# Nanobody edits against a thioredoxin domain-containing protein from Aquificaceae

Target sequence, possibly one domain of the protein: MWEGFEELTDKDIYDRAISGDKPAVVIFIKPEDPENERWFSLFSRLQRLYGDKVNFFYMDTSKTTSYQDLGIFVFPTVLYFRDTMELDRHDYFPSEEEVERSIRRLLRL

Starting nanobody, numbered sequentially along the chain: QVQLVESGGRLVQTGGSLRLSCAASGDVSSIDLLGWFRQAPGKEREFVAAIRWNGDRTYYADSVAGRFTISRDNAKNTVALQMNSLKPEDTAIYYCAAKPADGYEIFFAYWGQGTQVTVSS

A model of the two together, with the target as the first chain:
């Protein structure tokens, strides 16, 4: 389902997303959640527009625990990282305008 | 910059109730989430419950939903965990933890020393 998105594990979320070389969008999911399809559809559109400047990831929370330390308790949830900072999050299904606004913050636009 | 002190842990019988308290001091205006984690001997620490410091939104692990209630008293800078219908599986050290709103502190960064809860059969 998450074509074009890289899967994160507990071992690599810090180095690849939080402190990565580009800003990152990370979607935290439960497998088999019907909501995943519309979240993927939305974020795929943004990945096509911004994927050369922003890395797009997902984390399967049935296989990981590190999301708990990030204060993520509702799924799906998306977090926006730049330079070890969380600049934004959505723990509800955001509008495309809201997502693009958060991505523009990551890019200092 | 935030200090957390838990209290209220003790021995209780199965089916009993217990209220834990966590007092926050220091730069408390910077807290985004305050919550409870627990660790049983030989097990990994696990999430229990959390509350938004500046709102009423609450979160619970599935294992405690319906039995535990988290609440906040901003006048005293405290968070409480009301634990009902306690089971032996709830036996653990309970830690209060805070996640700041500051983007540089992206994790639950502040932790108390823990308070022991023991549920006997």

The structures and changes in binding reported here were all computed, and none was measured.

## R52Y, I106M and F107K

This variant combined R52Y in CDR2 with I106M and F107K in CDR3, and what it produced was weaker predicted binding. The edits exchanged a positive charge for an aromatic ring, a branched side chain for a flexible one, and a ring for a positive charge. Neither the starting nanobody nor the variant could be placed reliably on the target, so no contact or single edit could be held responsible.

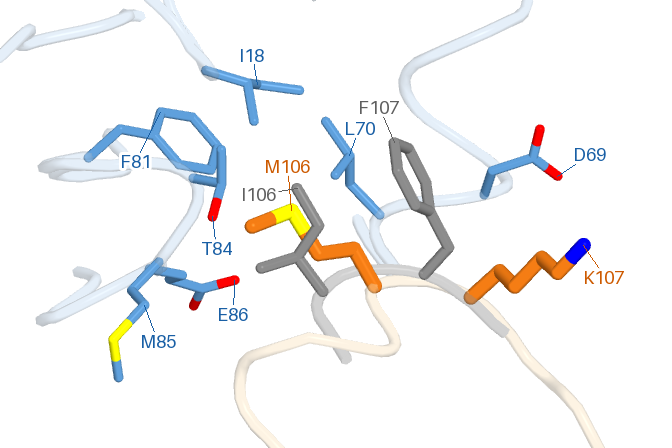
I106M and F107K near target Ile18, Asp69, Leu70 and Phe81, with old side chains in gray, new ones in orange and target residues in blue. The close-ups each come from a single predicted structure, whose polar contacts are dashed; a bond that most other predictions lack is treated as absent in the text.

## I106V

I106V, in CDR3, was flagged as a predicted gain in affinity. The previously uncertain placement became defined, with Val106 nestled against target Ile18 and Leu70, both helical, and the strand residues Phe81 and Glu86. Valine keeps the branching of isoleucine but is a carbon shorter, which may have suited the space in this largely hydrophobic patch. The variant became the parent sequence, the basis for subsequent edits and comparisons.

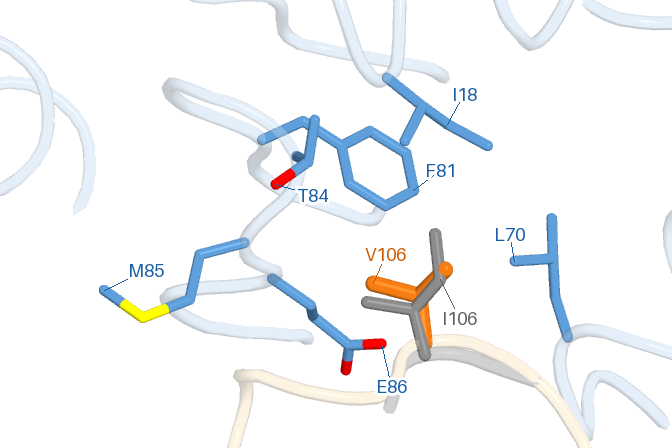
I106V with target Ile18, Leu70, Phe81 and Glu86.

## K99Y

When K99Y was examined, modelled binding was diminished. Lys99, in CDR3, had lain against target Leu70, with its charge close to that of target Arg89. Tyrosine removed this potential repulsion, yet the complex lost its defined arrangement. A rigid ring may have fitted less well beside Leu70 than the slender lysine chain, and Lys99 was retained.

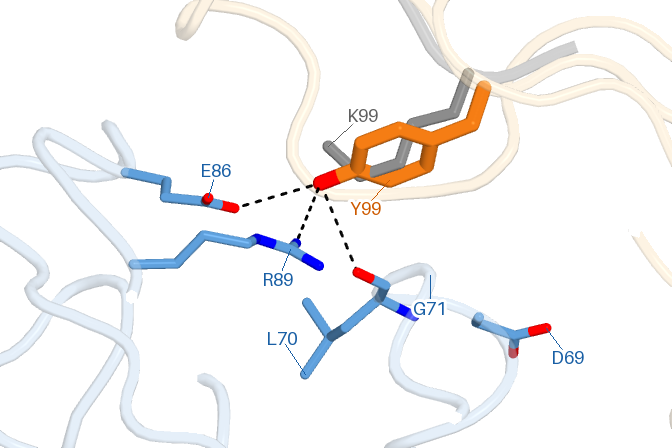
K99Y with target Leu70 and Arg89.

## F107M

What F107M produced was much weaker predicted binding. The ring of Phe107, in CDR3, had rested on the helical target residues Tyr14, Ile18, Asp69 and Leu70, whereas the methionine variant could not be positioned with confidence. Hydrophobicity alone thus seemed insufficient at a site that probably favored a broad, flat side chain. Phe107 was kept.

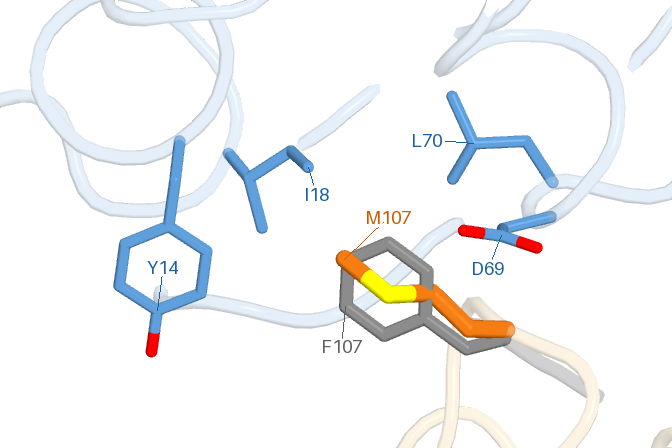
F107M with target Tyr14, Ile18, Asp69 and Leu70.

## G103V

For G103V, the computed indication was a gain in affinity. Gly103, in CDR3, had formed a main-chain hydrogen bond with the backbone of target Glu86. Valine preserved that bond and added contact with the neighboring Met85, so the gain plausibly came from covering a nonpolar side chain that glycine could not reach. The edit entered the parent sequence.

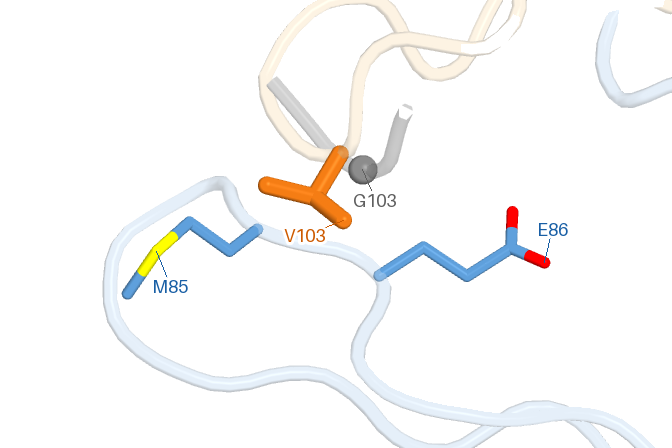
G103V with target Met85 and Glu86.

## V103P

With V103P, predicted binding was enhanced. Like valine, proline touched target Met85 and hydrogen-bonded to the backbone of Glu86, necessarily through its carbonyl because it lacks an amide hydrogen. The unchanged contacts did not explain the gain, although the ring may have held CDR3 in a suitable conformation. Pro103 was carried forward.

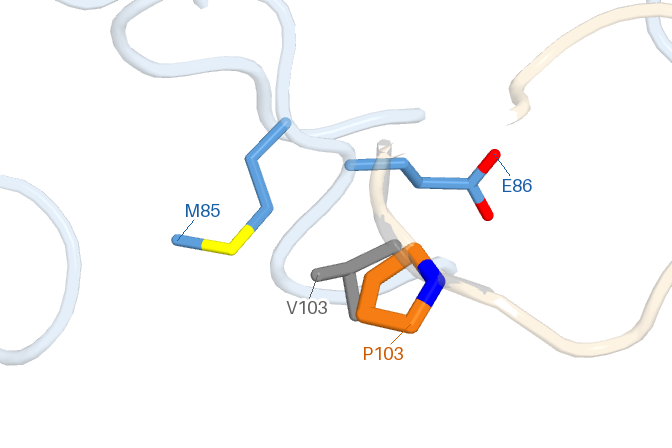
V103P with target Met85 and Glu86.

## Y104S

Y104S left predicted binding essentially unaltered. Tyr104, in CDR3, had leaned on target Met85, while the much smaller serine only grazed Thr84 and Met85. The aromatic contact therefore appeared to contribute little, and the parent sequence stood.

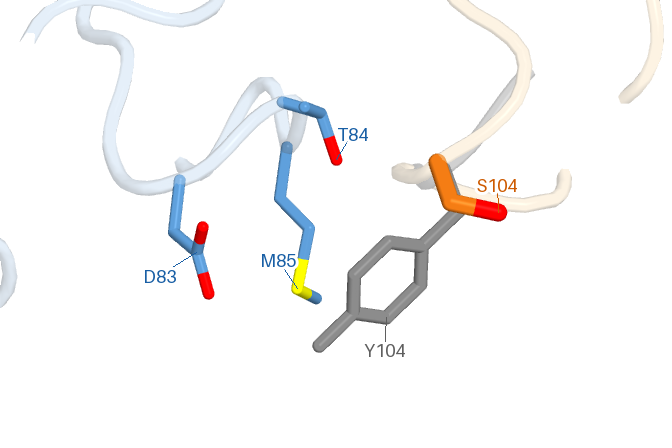
Y104S with target Asp83, Thr84 and Met85.

## V28T

V28T, in CDR1, registered as roughly neutral for predicted affinity. Threonine resembles valine in shape but carries a hydroxyl group, and neither residue made lasting contact with the target. The edit was not adopted at this step.

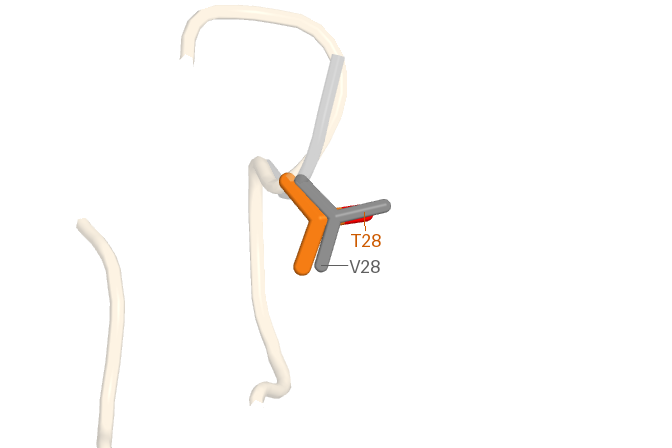
V28T, with no target residue close enough to be drawn.

## Y59D

On examination of Y59D, modelled binding was greatly diminished. Tyr59, in CDR2, had covered Phe73 and Val74 in a target loop, but aspartate reached only Phe73. The loss probably reflected both the smaller contact surface and the cost of placing a charge against nonpolar side chains. Tyr59 remained.

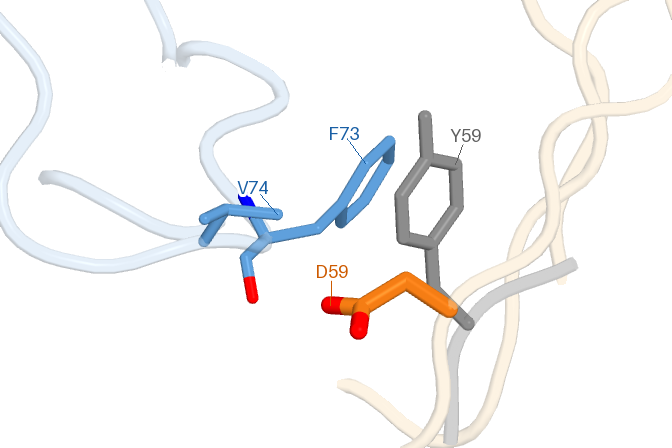
Y59D with target Phe73 and Val74.

## R57V

What R57V produced was little change in predicted binding. Arg57, in CDR2, had formed a salt bridge with Asp91 in a target loop, whereas valine had no persistent partner. The bridge seemed dispensable, perhaps because water competes effectively for such charged groups. With nothing gained, the parent sequence kept Arg57.

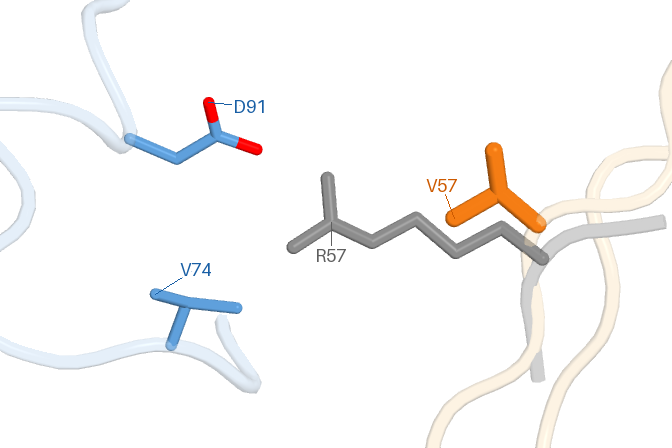
R57V with target Val74 and Asp91.

## P100L

P100L was flagged as making little difference to computed affinity. Neither proline nor leucine at this CDR3 position engaged the target consistently, and the loop apparently tolerated losing the backbone restraint of proline. The edit was set aside.

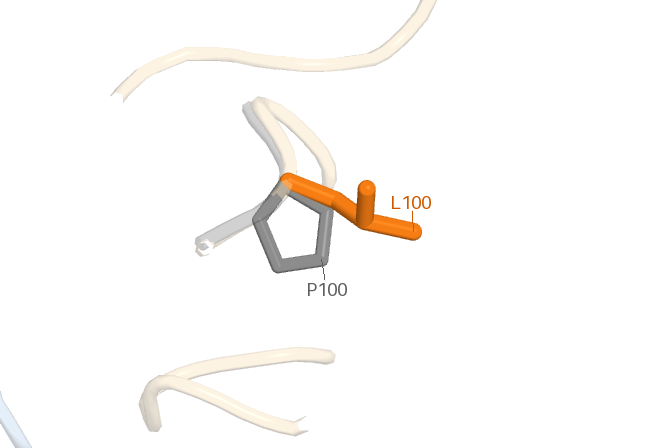
P100L, with no target residue near enough to be shown.

## Y59R

When Y59R was examined, predicted binding fell sharply. The contacts of Tyr59 with target Phe73 and Val74 gave way to an unresolved complex. Since aspartate had also been costly, this nonpolar patch appeared to prefer an uncharged ring to a charge of either sign. Tyr59 was again retained.

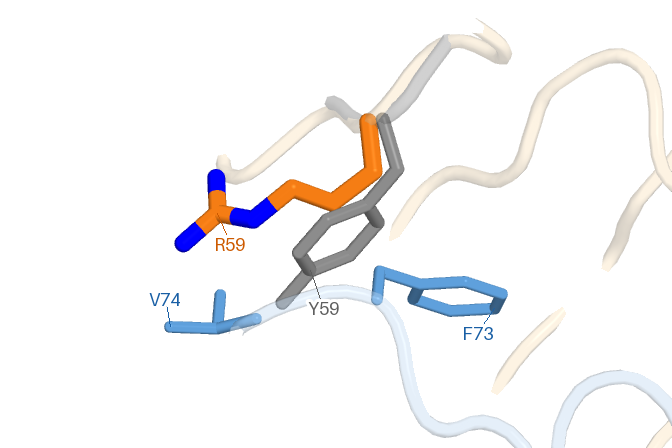
Y59R with target Phe73 and Val74.

## P103F

P103F produced far weaker modelled binding. Phenylalanine kept both the contact with target Met85 and the backbone hydrogen bond with Glu86, so the contacts alone did not account for the loss. Given the gains with valine and proline, the position seemed to suit a compact nonpolar residue, and a large ring may have crowded the target strand or unsettled CDR3. Pro103 stayed.

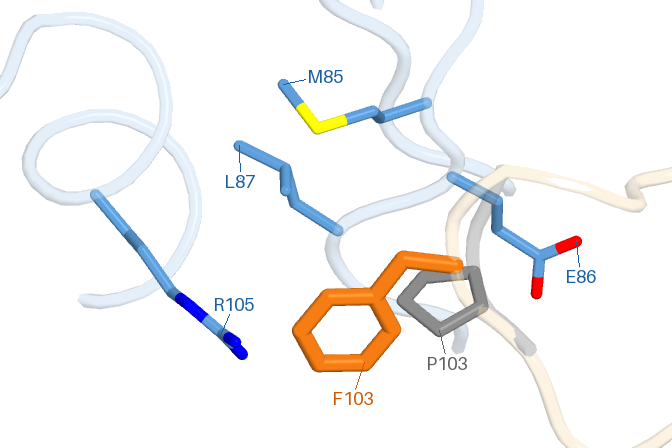
P103F with target Met85, Glu86, Leu87 and Arg105.

## V28T, A101K and A109S

V28T in CDR1, together with A101K and A109S in CDR3, was flagged as a predicted affinity gain. All three edits increased polarity, but none of the positions contacted the target steadily before or after, leaving the gain without a direct explanation. V28T alone had been neutral, which pointed to the CDR3 edits or the combination without isolating a cause. All three entered the parent sequence.

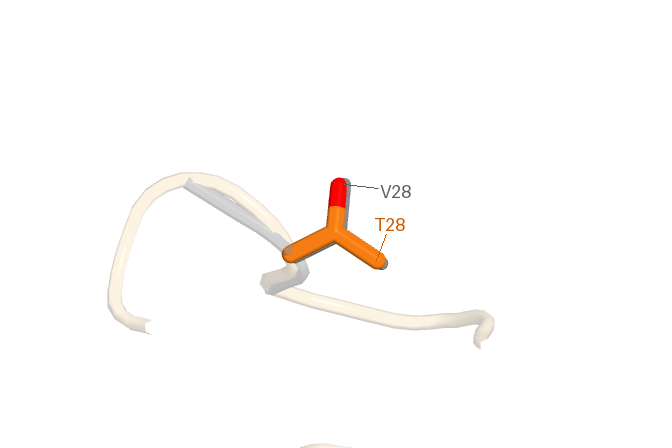
V28T, with no target residue within drawing distance.

## Y104S on the updated parent sequence

Y104S was examined again, and predicted binding was largely unaffected. As before, the contact of Tyr104 with target Met85 shrank to a glancing approach of serine to Thr84 and Met85. This supported a minor role for the side chain, and Tyr104 was left in place.

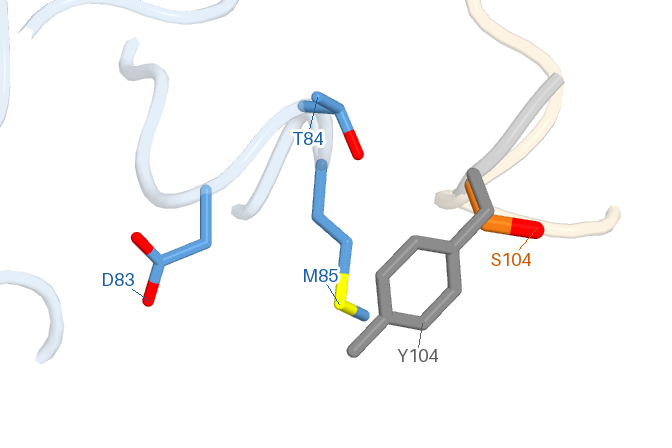
Y104S beside target Asp83, Thr84 and Met85.

## Y59F, V106A and F107L

What Y59F, V106A and F107L jointly produced was much weaker predicted binding. Tyr59 lost its hydroxyl beside target Phe73 and Val74, Val106 was shortened at the patch around Ile18, Leu70 and Phe81, and Phe107 lost the ring that had met Tyr14, Ile18, Asp69 and Leu70. No dependable binding geometry remained. Reduced hydrophobic contact was a plausible cause, consistent with F107M, but the individual effects could not be separated. None of the edits was kept.

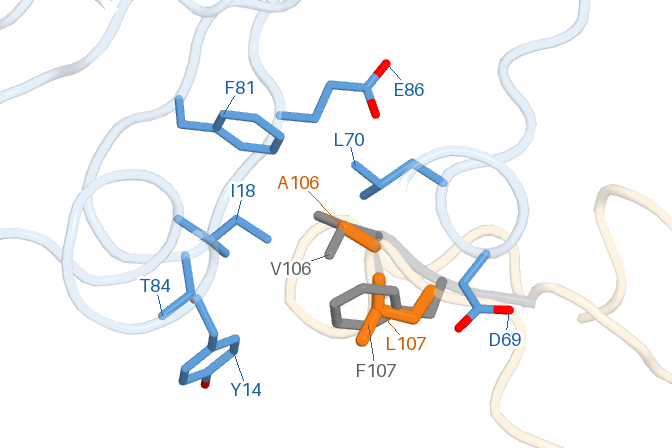
V106A and F107L with target Tyr14, Ile18, Leu70 and Phe81.

## R57F, V106K and F108H

For R57F, V106K and F108H together, the computed indication was a large loss of affinity. In the parent sequence, Arg57 had paired with target Asp91 and Val106 had occupied its hydrophobic patch. Phe108, in CDR3, had contacted target Asp69 and Phe73 and formed a backbone hydrogen bond with Asp69. The variant could not be reliably placed. Because R57V had been tolerated, losing the salt bridge seemed a less likely cause than adding charge or polarity at 106 and 108, although no edit was isolated. The parent sequence was unchanged.

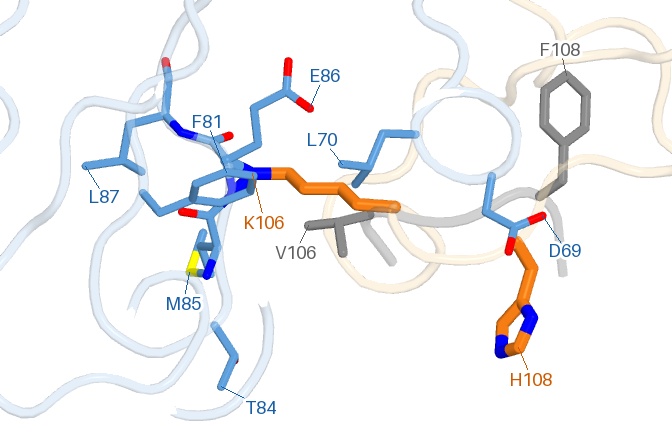
V106K and F108H with target Asp69, Leu70, Phe81 and Glu86.

## The resulting design

The best design overall was the variant that added V28T, A101K and A109S to I106V and G103P. Its predicted binding was far better than that of the starting nanobody, and its interface was modelled with moderate confidence.

Final sequence: QVQLVESGGRLVQTGGSLRLSCAASGDTSSIDLLGWFRQAPGKEREFVAAIRWNGDRTYYADSVAGRFTISRDNAKNTVALQMNSLKPEDTAIYYCAAKPKDPYEVFFSYWGQGTQVTVSS

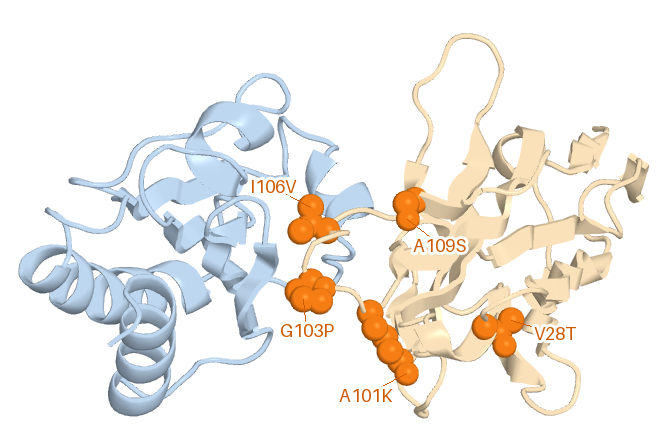
The whole final complex, with the target in pale blue, the nanobody in pale orange and side chains differing from the start as orange spheres.

## What the target favored in a binder

The predictions favored a mainly hydrophobic interface centered on CDR3. They preferred a small, branched valine at binder position 106, against target Ile18, Leu70 and Phe81, and phenylalanine at 107, against Tyr14, Ile18, Asp69 and Leu70. Position 103 called for a compact nonpolar residue, proline being the best tried, that touched target Met85 while bonding to the backbone of Glu86. In CDR2, tyrosine at 59 was favored over target Phe73 and Val74.

Binder Phe108, Phe47 and Ala50 also met target Phe73, while the framework residues Phe37 and Phe47 contacted Gln68 and Arg45 formed a salt bridge with Asp69. None of these binder residues was varied alone, so their individual importance remained unknown. Positions 28, 57, 100 and 104 tolerated the single edits tried.

The predictions argued against a charge at binder position 59, a bulky ring at 99 or 103, and a flexible chain in place of the ring at 107. Less directly, since the evidence came from combined edits, they also discouraged shrinking or charging Val106 and making Phe108 more polar.